Scientist: The target is Activator of Hsp90 ATPase homologue 1/2-like C-terminal domain-containing protein, from Parvularculaceae: MQAFTWKLLLATPIDQVYDALATDRGRAKFWAERTEENNGVVRFYFPNGERCDAEIVAADRPLRFCIRYFDALTDFLLADVDGKTELTLKVNEAPAEDWLAAYAGWVSVLMNMKAVLDHGADLRNHDPGRSWDLGFVDN

The starting nanobody, numbered sequentially along its chain, is: EVKLVESGGGLVQPGGSLRLSCAASGSSFTFAAMGWYRQTPGKQRDLVADITALERTNYGDSVKGRFTISRDNTKNTVYLQMNSLKPEDTAVYYCYGSRRPSSKYWGQGTQVTVSS

Predicted complex (target, then binder):
């Protein structure tokens, strides 16, 4: 279970980036069709019927949002860089069965996050028959 | 850790029936697809049947009309009803769950033996 890191530079201010990660409304814009947060657990709903209950490990607004997402420790670290946001995603403990898919899949999610937050464009196809389980990167 | 556990295998006469079950434990998520492969010695695993979280089904040609796959997403469990069993259905049946085409979670397999 090899750890990995991705980085993303966003023109969006840090508080708004944090809220995109940490709220149901924010996550629905780029990450999942919807989420429902209850008692420290976020339930993710995806177009293909897949679901995940992700325990919130840390929620230190606006600097850190960490969850256990598909069993992987998924740590978002944010820094303010002259009114912009540097996002660092660290993923640890991803199951070996899912590691390669998680490694590649996060690039898709992060690029959609940037498109939505910085440019108002949702890159996702929203088609249950064209999802990541069938190799579609834009879902 | 996610673990897929098969049950329901065994010895049955030709024409008989078995019901396989496979439950995912230690998982906080549902799989996009679940299903069954089978393997005879010296051969690749062959698709038996799979079912998506939206309950779309797919069957191998040799089992269509005889086998029925279903799933219970609230229990993260997949079932395979096997009717009209033939000696050529004898194999180790492996449960799988997947989130993406490039990766599958596998069970350890359960033996199904059809013999007179």
């Amino acid at each position: 279970m090899q750890a990995f890191t991705w980085k993303l530079l966003l023109a969006t201010p840090i508080d708004q980036v944090y809220d995109a990660l940490a709220t149901d409304r924010g996550r629905a814009k780029f990450w999942a069709e919807r989420t429902e947060e209850n008692n420290g657990v976020v339930r993710f709903y995806f177009p293909n019927g897949e679901r995940c209950d992700a325990e919130i490990v840390a929620a230190d607004r606006p600097l850190r949002f960490c969850i256990r997402y598909f069993d992987a420790l998924t740590d978002f670290l944010l820094a303010d860089v002259d009114g912009k946001t540097e996002l660092t995603l660290k993923v640890n403990e991803a199951p070996a069965e899912d590691w390669l898919a998680a490694y590649a899949g996060w690039v898709s999610v992060l690029m959609n996050m940037k498109a939505v937050l910085d440019h108002g464009a949702d890159l996702r196809n929203h088609d249950p028959g064209r999802s990541w389980d069938l190799g579609f990167v834009d879902n | 850790e996610v673990k897929l556990v098969e049950s329901g295998g065994g010895l049955v006469q030709p024409g008989g029936s078995l019901r396989l079950s496979c439950a995912a434990s230690g998982s906080s998520f549902t799989f996009a697809a679940m299903g069954w492969y089978r393997q005879t010695p010296g051969k690749q695993r062959d698709l038996v049947a799979d079912i998506t979280a939206l309950e779309r089904t797919n069957y191998g040609d040799s089992v269509k009309g005889r086998f029925t796959i279903s799933r219970d997403n609230t229990k993260n469990t997949v079932y395979l009803q096997m009717n009209s069993l033939k000696p050529e259905d004898t194999a180790v049946y492996y449960c799988y769950g997947s989130r993406r085409p490039s990766s599958k979670y596998w069970g350890q397999g359960t033996q199904v033996t059809v013999s007179s």

Colleague: All structures and outcomes here are computational predictions, not experimental measurements.

Scientist: What happens to binding if we go with F29L in the binder's CDR1?

Colleague: Predicted binding gets much weaker. F29 rests against the target's C52, F70 and D71, and with leucine no reliable complex emerges. The flat aromatic ring may be needed beside F70.

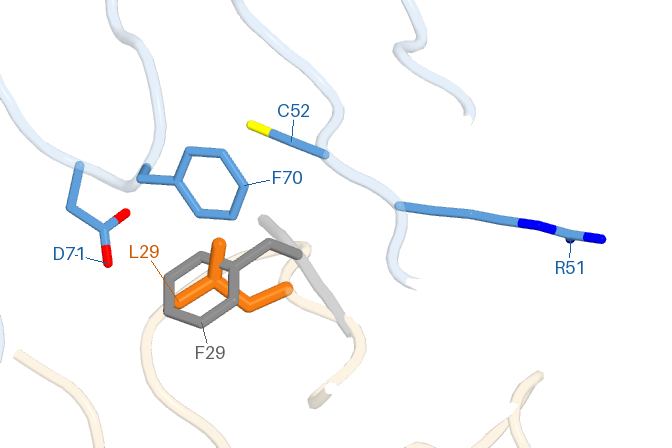
F29L near target R51, C52, F70 and D71, with the old side chain gray, the new one orange and target residues blue. These views use one predicted model apiece and draw its polar contacts as dashes; only those that persist from model to model count as bonds in the text.

Scientist: True or false: T30P makes the nanobody a weaker binder.

Colleague: True, it is predicted to be far weaker, with no convincing bound position. T30 makes a backbone-to-backbone hydrogen bond with R51 on a target strand. Proline lacks the amide hydrogen and restricts the backbone, which probably prevents that pairing.

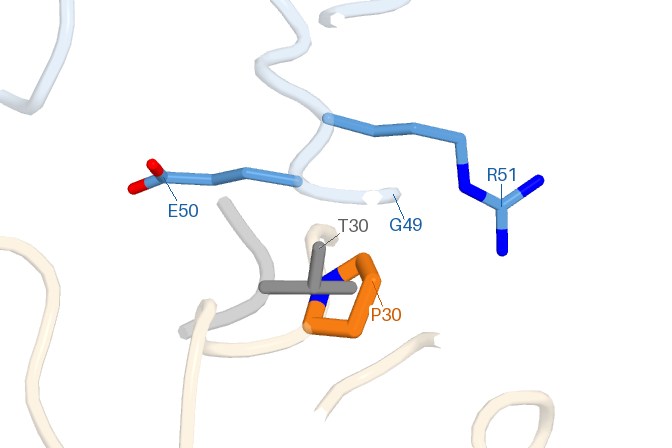
T30P beside target G49, E50 and R51.

Scientist: Suppose we introduce P101L in CDR3. What happens?

Colleague: Computed binding decreases. Proline touches target D133 and L134, whereas leucine meets target A101 and W132. Binder S28, F29 and Y105 each lose a contact too, suggesting that the whole nanobody sits differently.

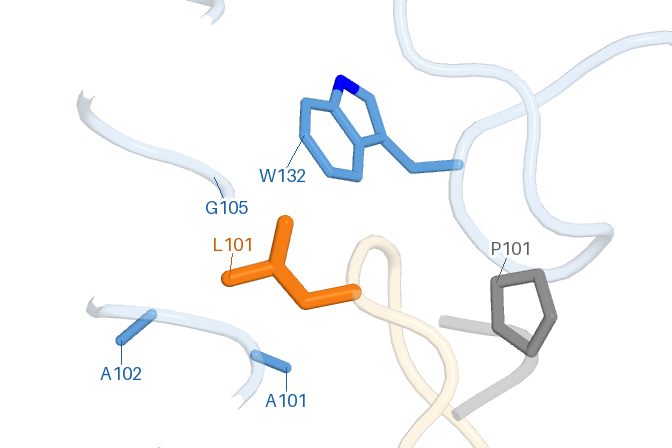
P101L near target A101 and W132, with the old binder overlaid on the new pose.

Scientist: What if we go with S28T in CDR1?

Colleague: Predicted binding improves, and this variant becomes the baseline. Threonine keeps the backbone pairing with target D53 but loses serine's other hydrogen bonds, to that residue's backbone and to target D71. The contacts don't explain the gain.

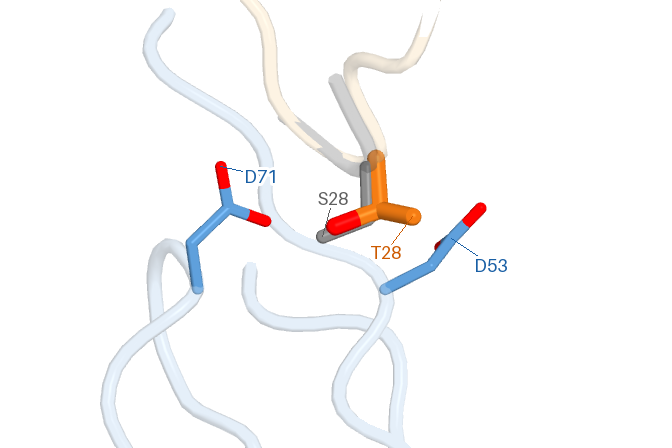
S28T beside target D53 and D71.

Scientist: True or false: R99K in CDR3 weakens binding.

Colleague: True, modelled binding falls sharply. R99 forms salt bridges with target E50 and D98 and lies against target F70. Lysine keeps the charge but yields no dependable complex, perhaps because bridging both acids takes arginine's broad guanidinium group.

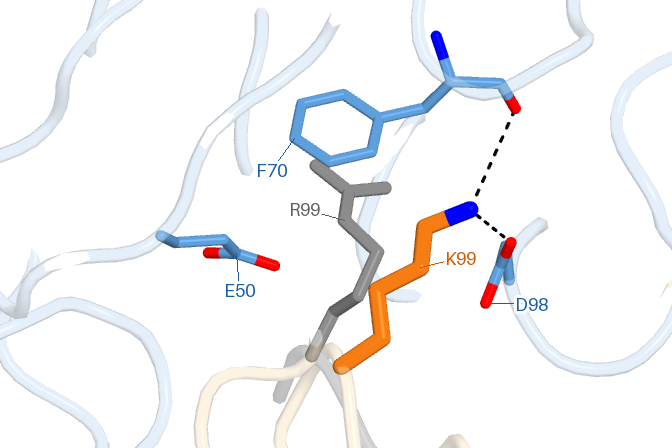
R99K among target E50, F70 and D98.

Scientist: Say we introduce R100H next door. What does binding do?

Colleague: It increases in the prediction, so R100H joins the baseline. Histidine touches target A101 and W132, as arginine does. Binder S103 gains a hydrogen bond to target D98, while binder R99 loses its packing against target E50. The compact ring may let the loop settle better.

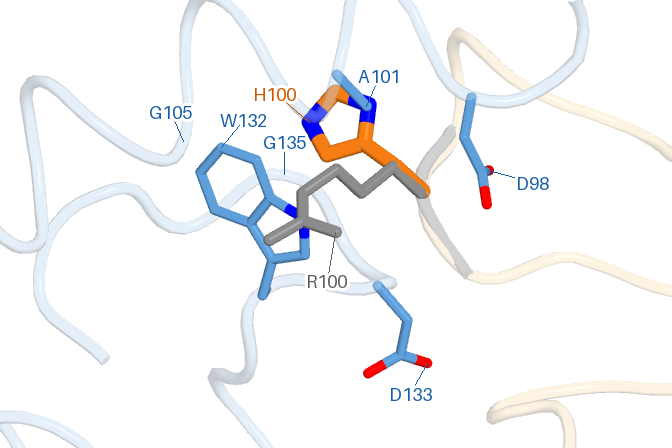
R100H near target D98, A101 and W132.

Scientist: What happens with F29L on this baseline?

Colleague: Predicted binding again gets much weaker. Leucine keeps target F70 but loses C52, and binder T30 loses a hydrogen bond to target R51's backbone. The ring may help hold its neighbor against the strand.

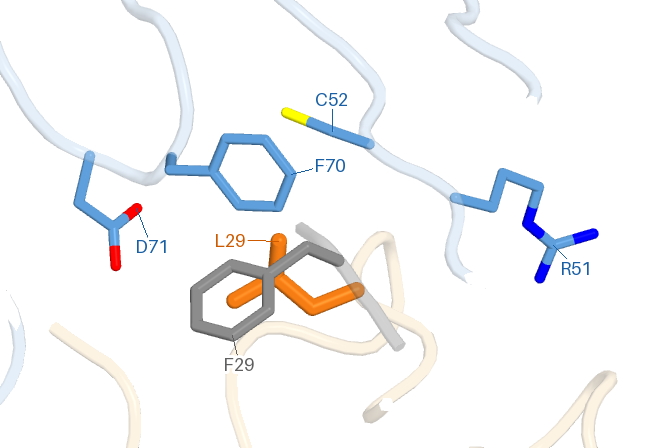
F29L beside target R51, C52, F70 and D71.

Scientist: True or false: A32N in CDR1 gives a weaker binder.

Colleague: True, it is computed to be far weaker. A32 fits against target E50 and D133, and asparagine leaves the nanobody without a credible placement. There may be room for little more than a methyl group.

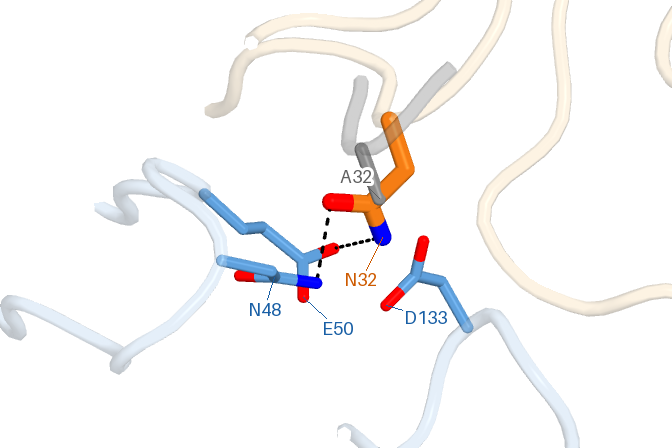
A32N near target N48, E50 and D133.

Scientist: Suppose we introduce F29Y. What happens to binding?

Colleague: It is expected to stay about the same, so the baseline keeps phenylalanine. Tyrosine preserves the contacts with target C52 and F70, consistent with either ring suiting this spot. A new hydrogen bond from binder R56 to target P128's backbone brings no clear benefit.

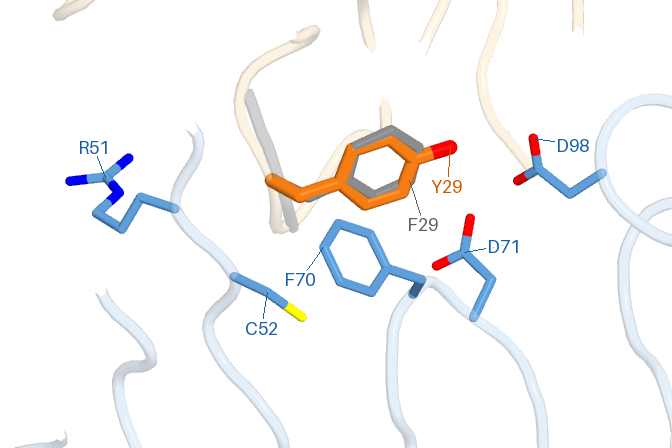
F29Y beside target C52, F70 and D71.

Scientist: And if we go with F29V?

Colleague: Predicted binding gets weaker. Valine still reaches target C52 and F70, but binder T30 loses a hydrogen bond to target R51, as with leucine. That fits an aromatic preference, though it leaves unclear why valine costs less than leucine.

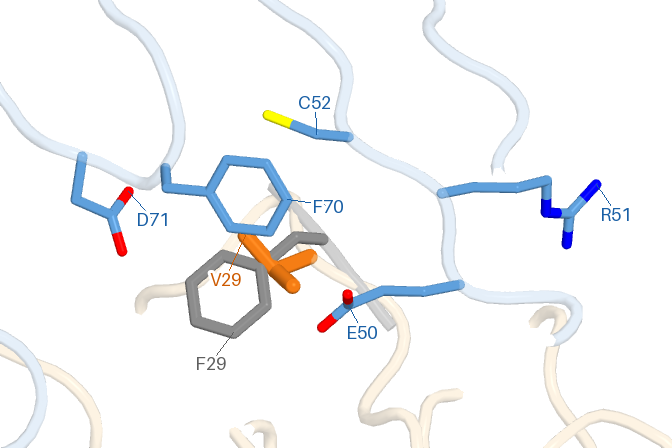
F29V near target R51, C52 and F70.

Scientist: True or false: A32K weakens binding.

Colleague: True, and the predicted loss is large, with no trustworthy complex. Lysine might seem a match for target E50 and D133, the acids alanine touches. Taken with asparagine, however, it suggests that size matters more than charge here.

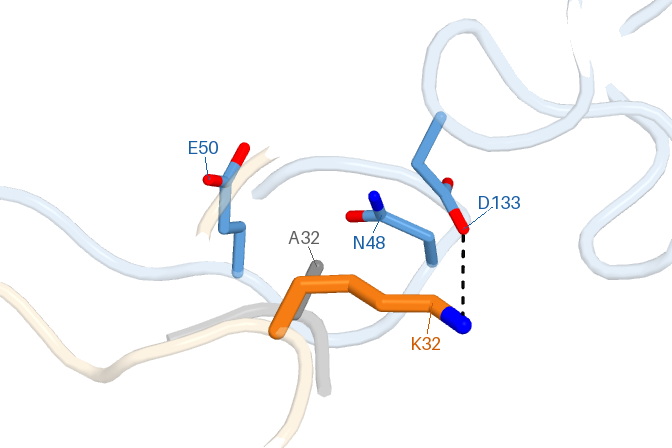
A32K beside target N48, E50 and D133.

Scientist: Say we introduce S103L in CDR3. What follows?

Colleague: Modelled binding decreases. Serine's hydrogen bond to target D98 gives way to leucine contacts with target E97, D98 and L100. Binder R99 also regains packing against target E50, but placing a greasy group against two acids is probably a poor trade.

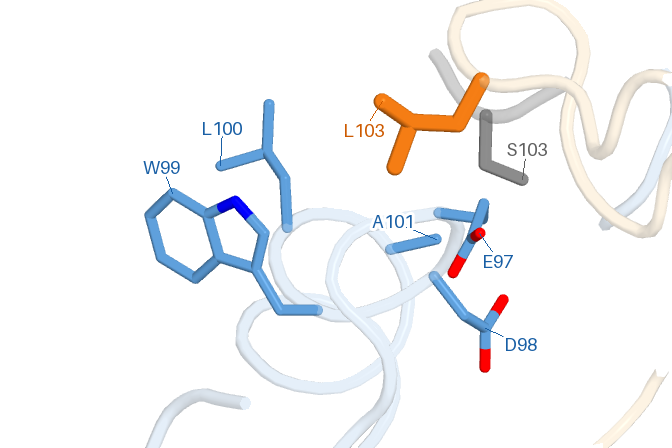
S103L near target E97, D98 and L100.

Scientist: What happens if we go with H100L in the binder?

Colleague: Binding is predicted to weaken. Leucine keeps target A101 but loses W132, which may prefer a flat partner such as histidine. Binder P101 also loses contact with target G135, and binder S103 its hydrogen bond to target D98.

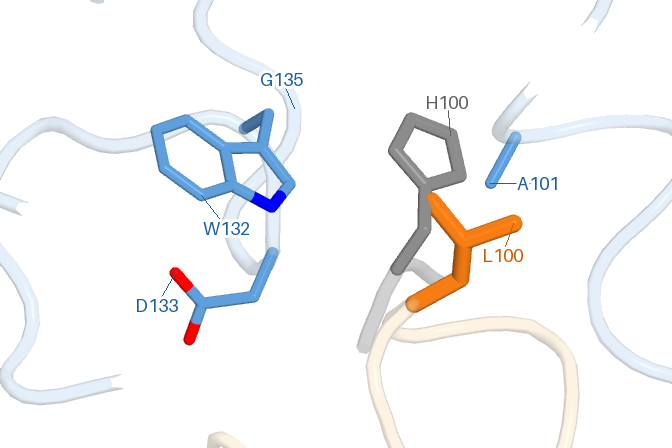
H100L beside target A101, W132 and G135.

Scientist: True or false: T30P weakens the current baseline.

Colleague: True, computed binding drops steeply again. Proline touches target R51 but makes neither of threonine's hydrogen bonds. Binder T28 loses its pairing with target D53, and binder F29 leaves target C52 and F70. New contacts, including a hydrogen bond from binder S27 to target D71, apparently cannot replace the strand pairing.

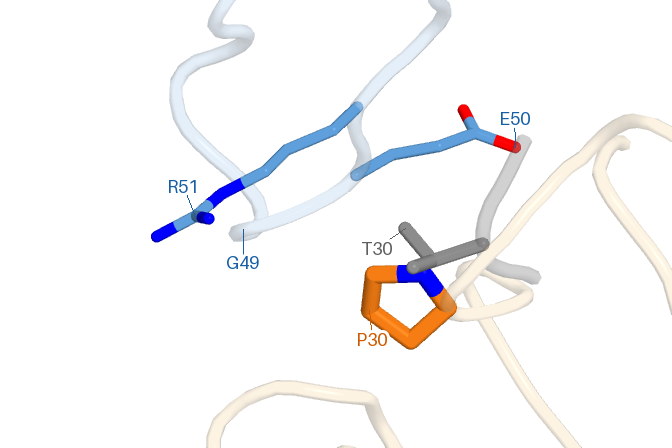
T30P near target G49, E50 and R51.

Scientist: Suppose we introduce S102Y in CDR3. What does binding do?

Colleague: Predicted binding increases, and the substitution enters the baseline. Serine only grazes target L100 and A101, and tyrosine only brushes target E97 and L100, while binder P101 loses contact with target G135. None of this accounts for the improvement.

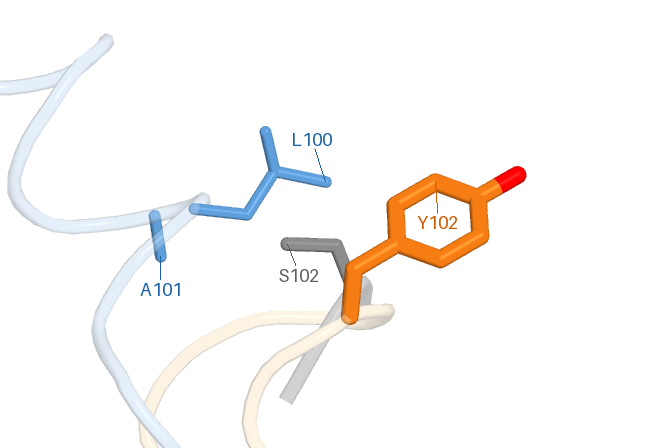
S102Y beside target L100 and A101.

Scientist: What if we go with L54R in CDR2?

Colleague: Modelled binding gets weaker. Leucine rests on N48 in a target loop, and arginine keeps that contact while adding target P128. The contacts give no clear cause, though confining a long, charged side chain may carry a cost.

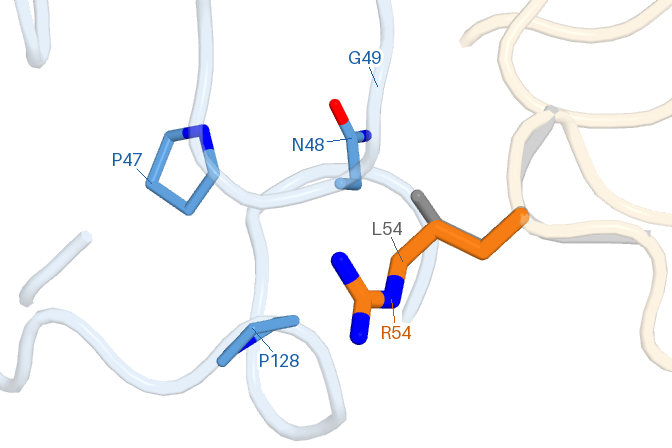
L54R near target P47, N48, G49 and P128.

Scientist: True or false: H100G makes a weaker binder.

Colleague: True, it is expected to bind more weakly. Glycine gives up target A101 and W132 and scarcely reaches target D133, although binder Y105 gains a hydrogen bond to target D98. As with leucine, losing the tryptophan contact probably matters.

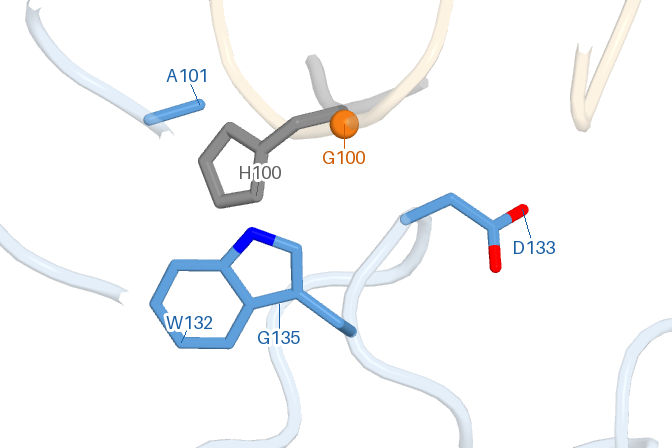
H100G beside target A101, W132 and D133.

Scientist: Which variant is best overall?

Colleague: S28T/R100H/S102Y is predicted to bind far better than the starting nanobody, with moderate confidence in its modelled interface. Its sequence is: EVKLVESGGGLVQPGGSLRLSCAASGSTFTFAAMGWYRQTPGKQRDLVADITALERTNYGDSVKGRFTISRDNTKNTVYLQMNSLKPEDTAVYYCYGSRHPYSKYWGQGTQVTVSS

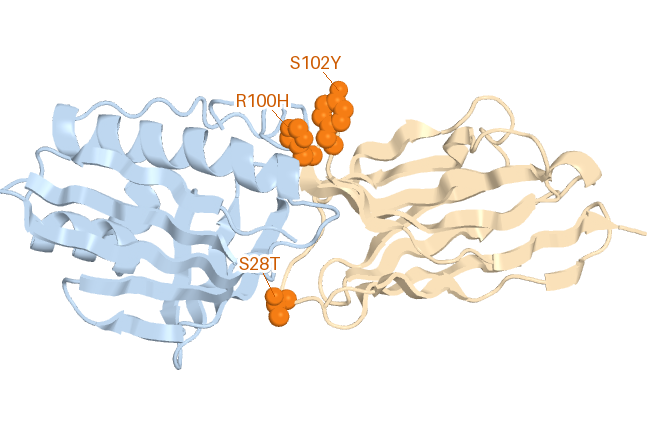
The final complex, with the target pale blue, the binder pale orange and the S28T/R100H/S102Y side chains as orange spheres.

Scientist: So what does this target want from a binder?

Colleague: The predictions favor a CDR1 whose backbone pairs with the target strand, binder T28 with target D53 and binder T30 with target R51. Between them, binder position 29 does best with phenylalanine or tyrosine against target C52 and F70. Position 32 suits a small alanine beside target E50 and D133, and in CDR2, leucine is preferred to arginine at 54, against target N48.

In CDR3, they favor arginine at 99 bridging target E50 and D98, histidine at 100 against target A101 and W132, and a small hydrogen-bonding serine at 103 near target E97 and D98. Tyrosine at 102 helps for unclear reasons. Binder Y105 also lies against target P95, E97 and D98, though no variant tests it.

They disfavor proline at binder position 30, aliphatic replacements at 29, larger side chains at 32, lysine at 99, glycine at 100, and leucine at 100, 101 or 103. Neither a matching charge nor additional contacts guarantee better predicted binding.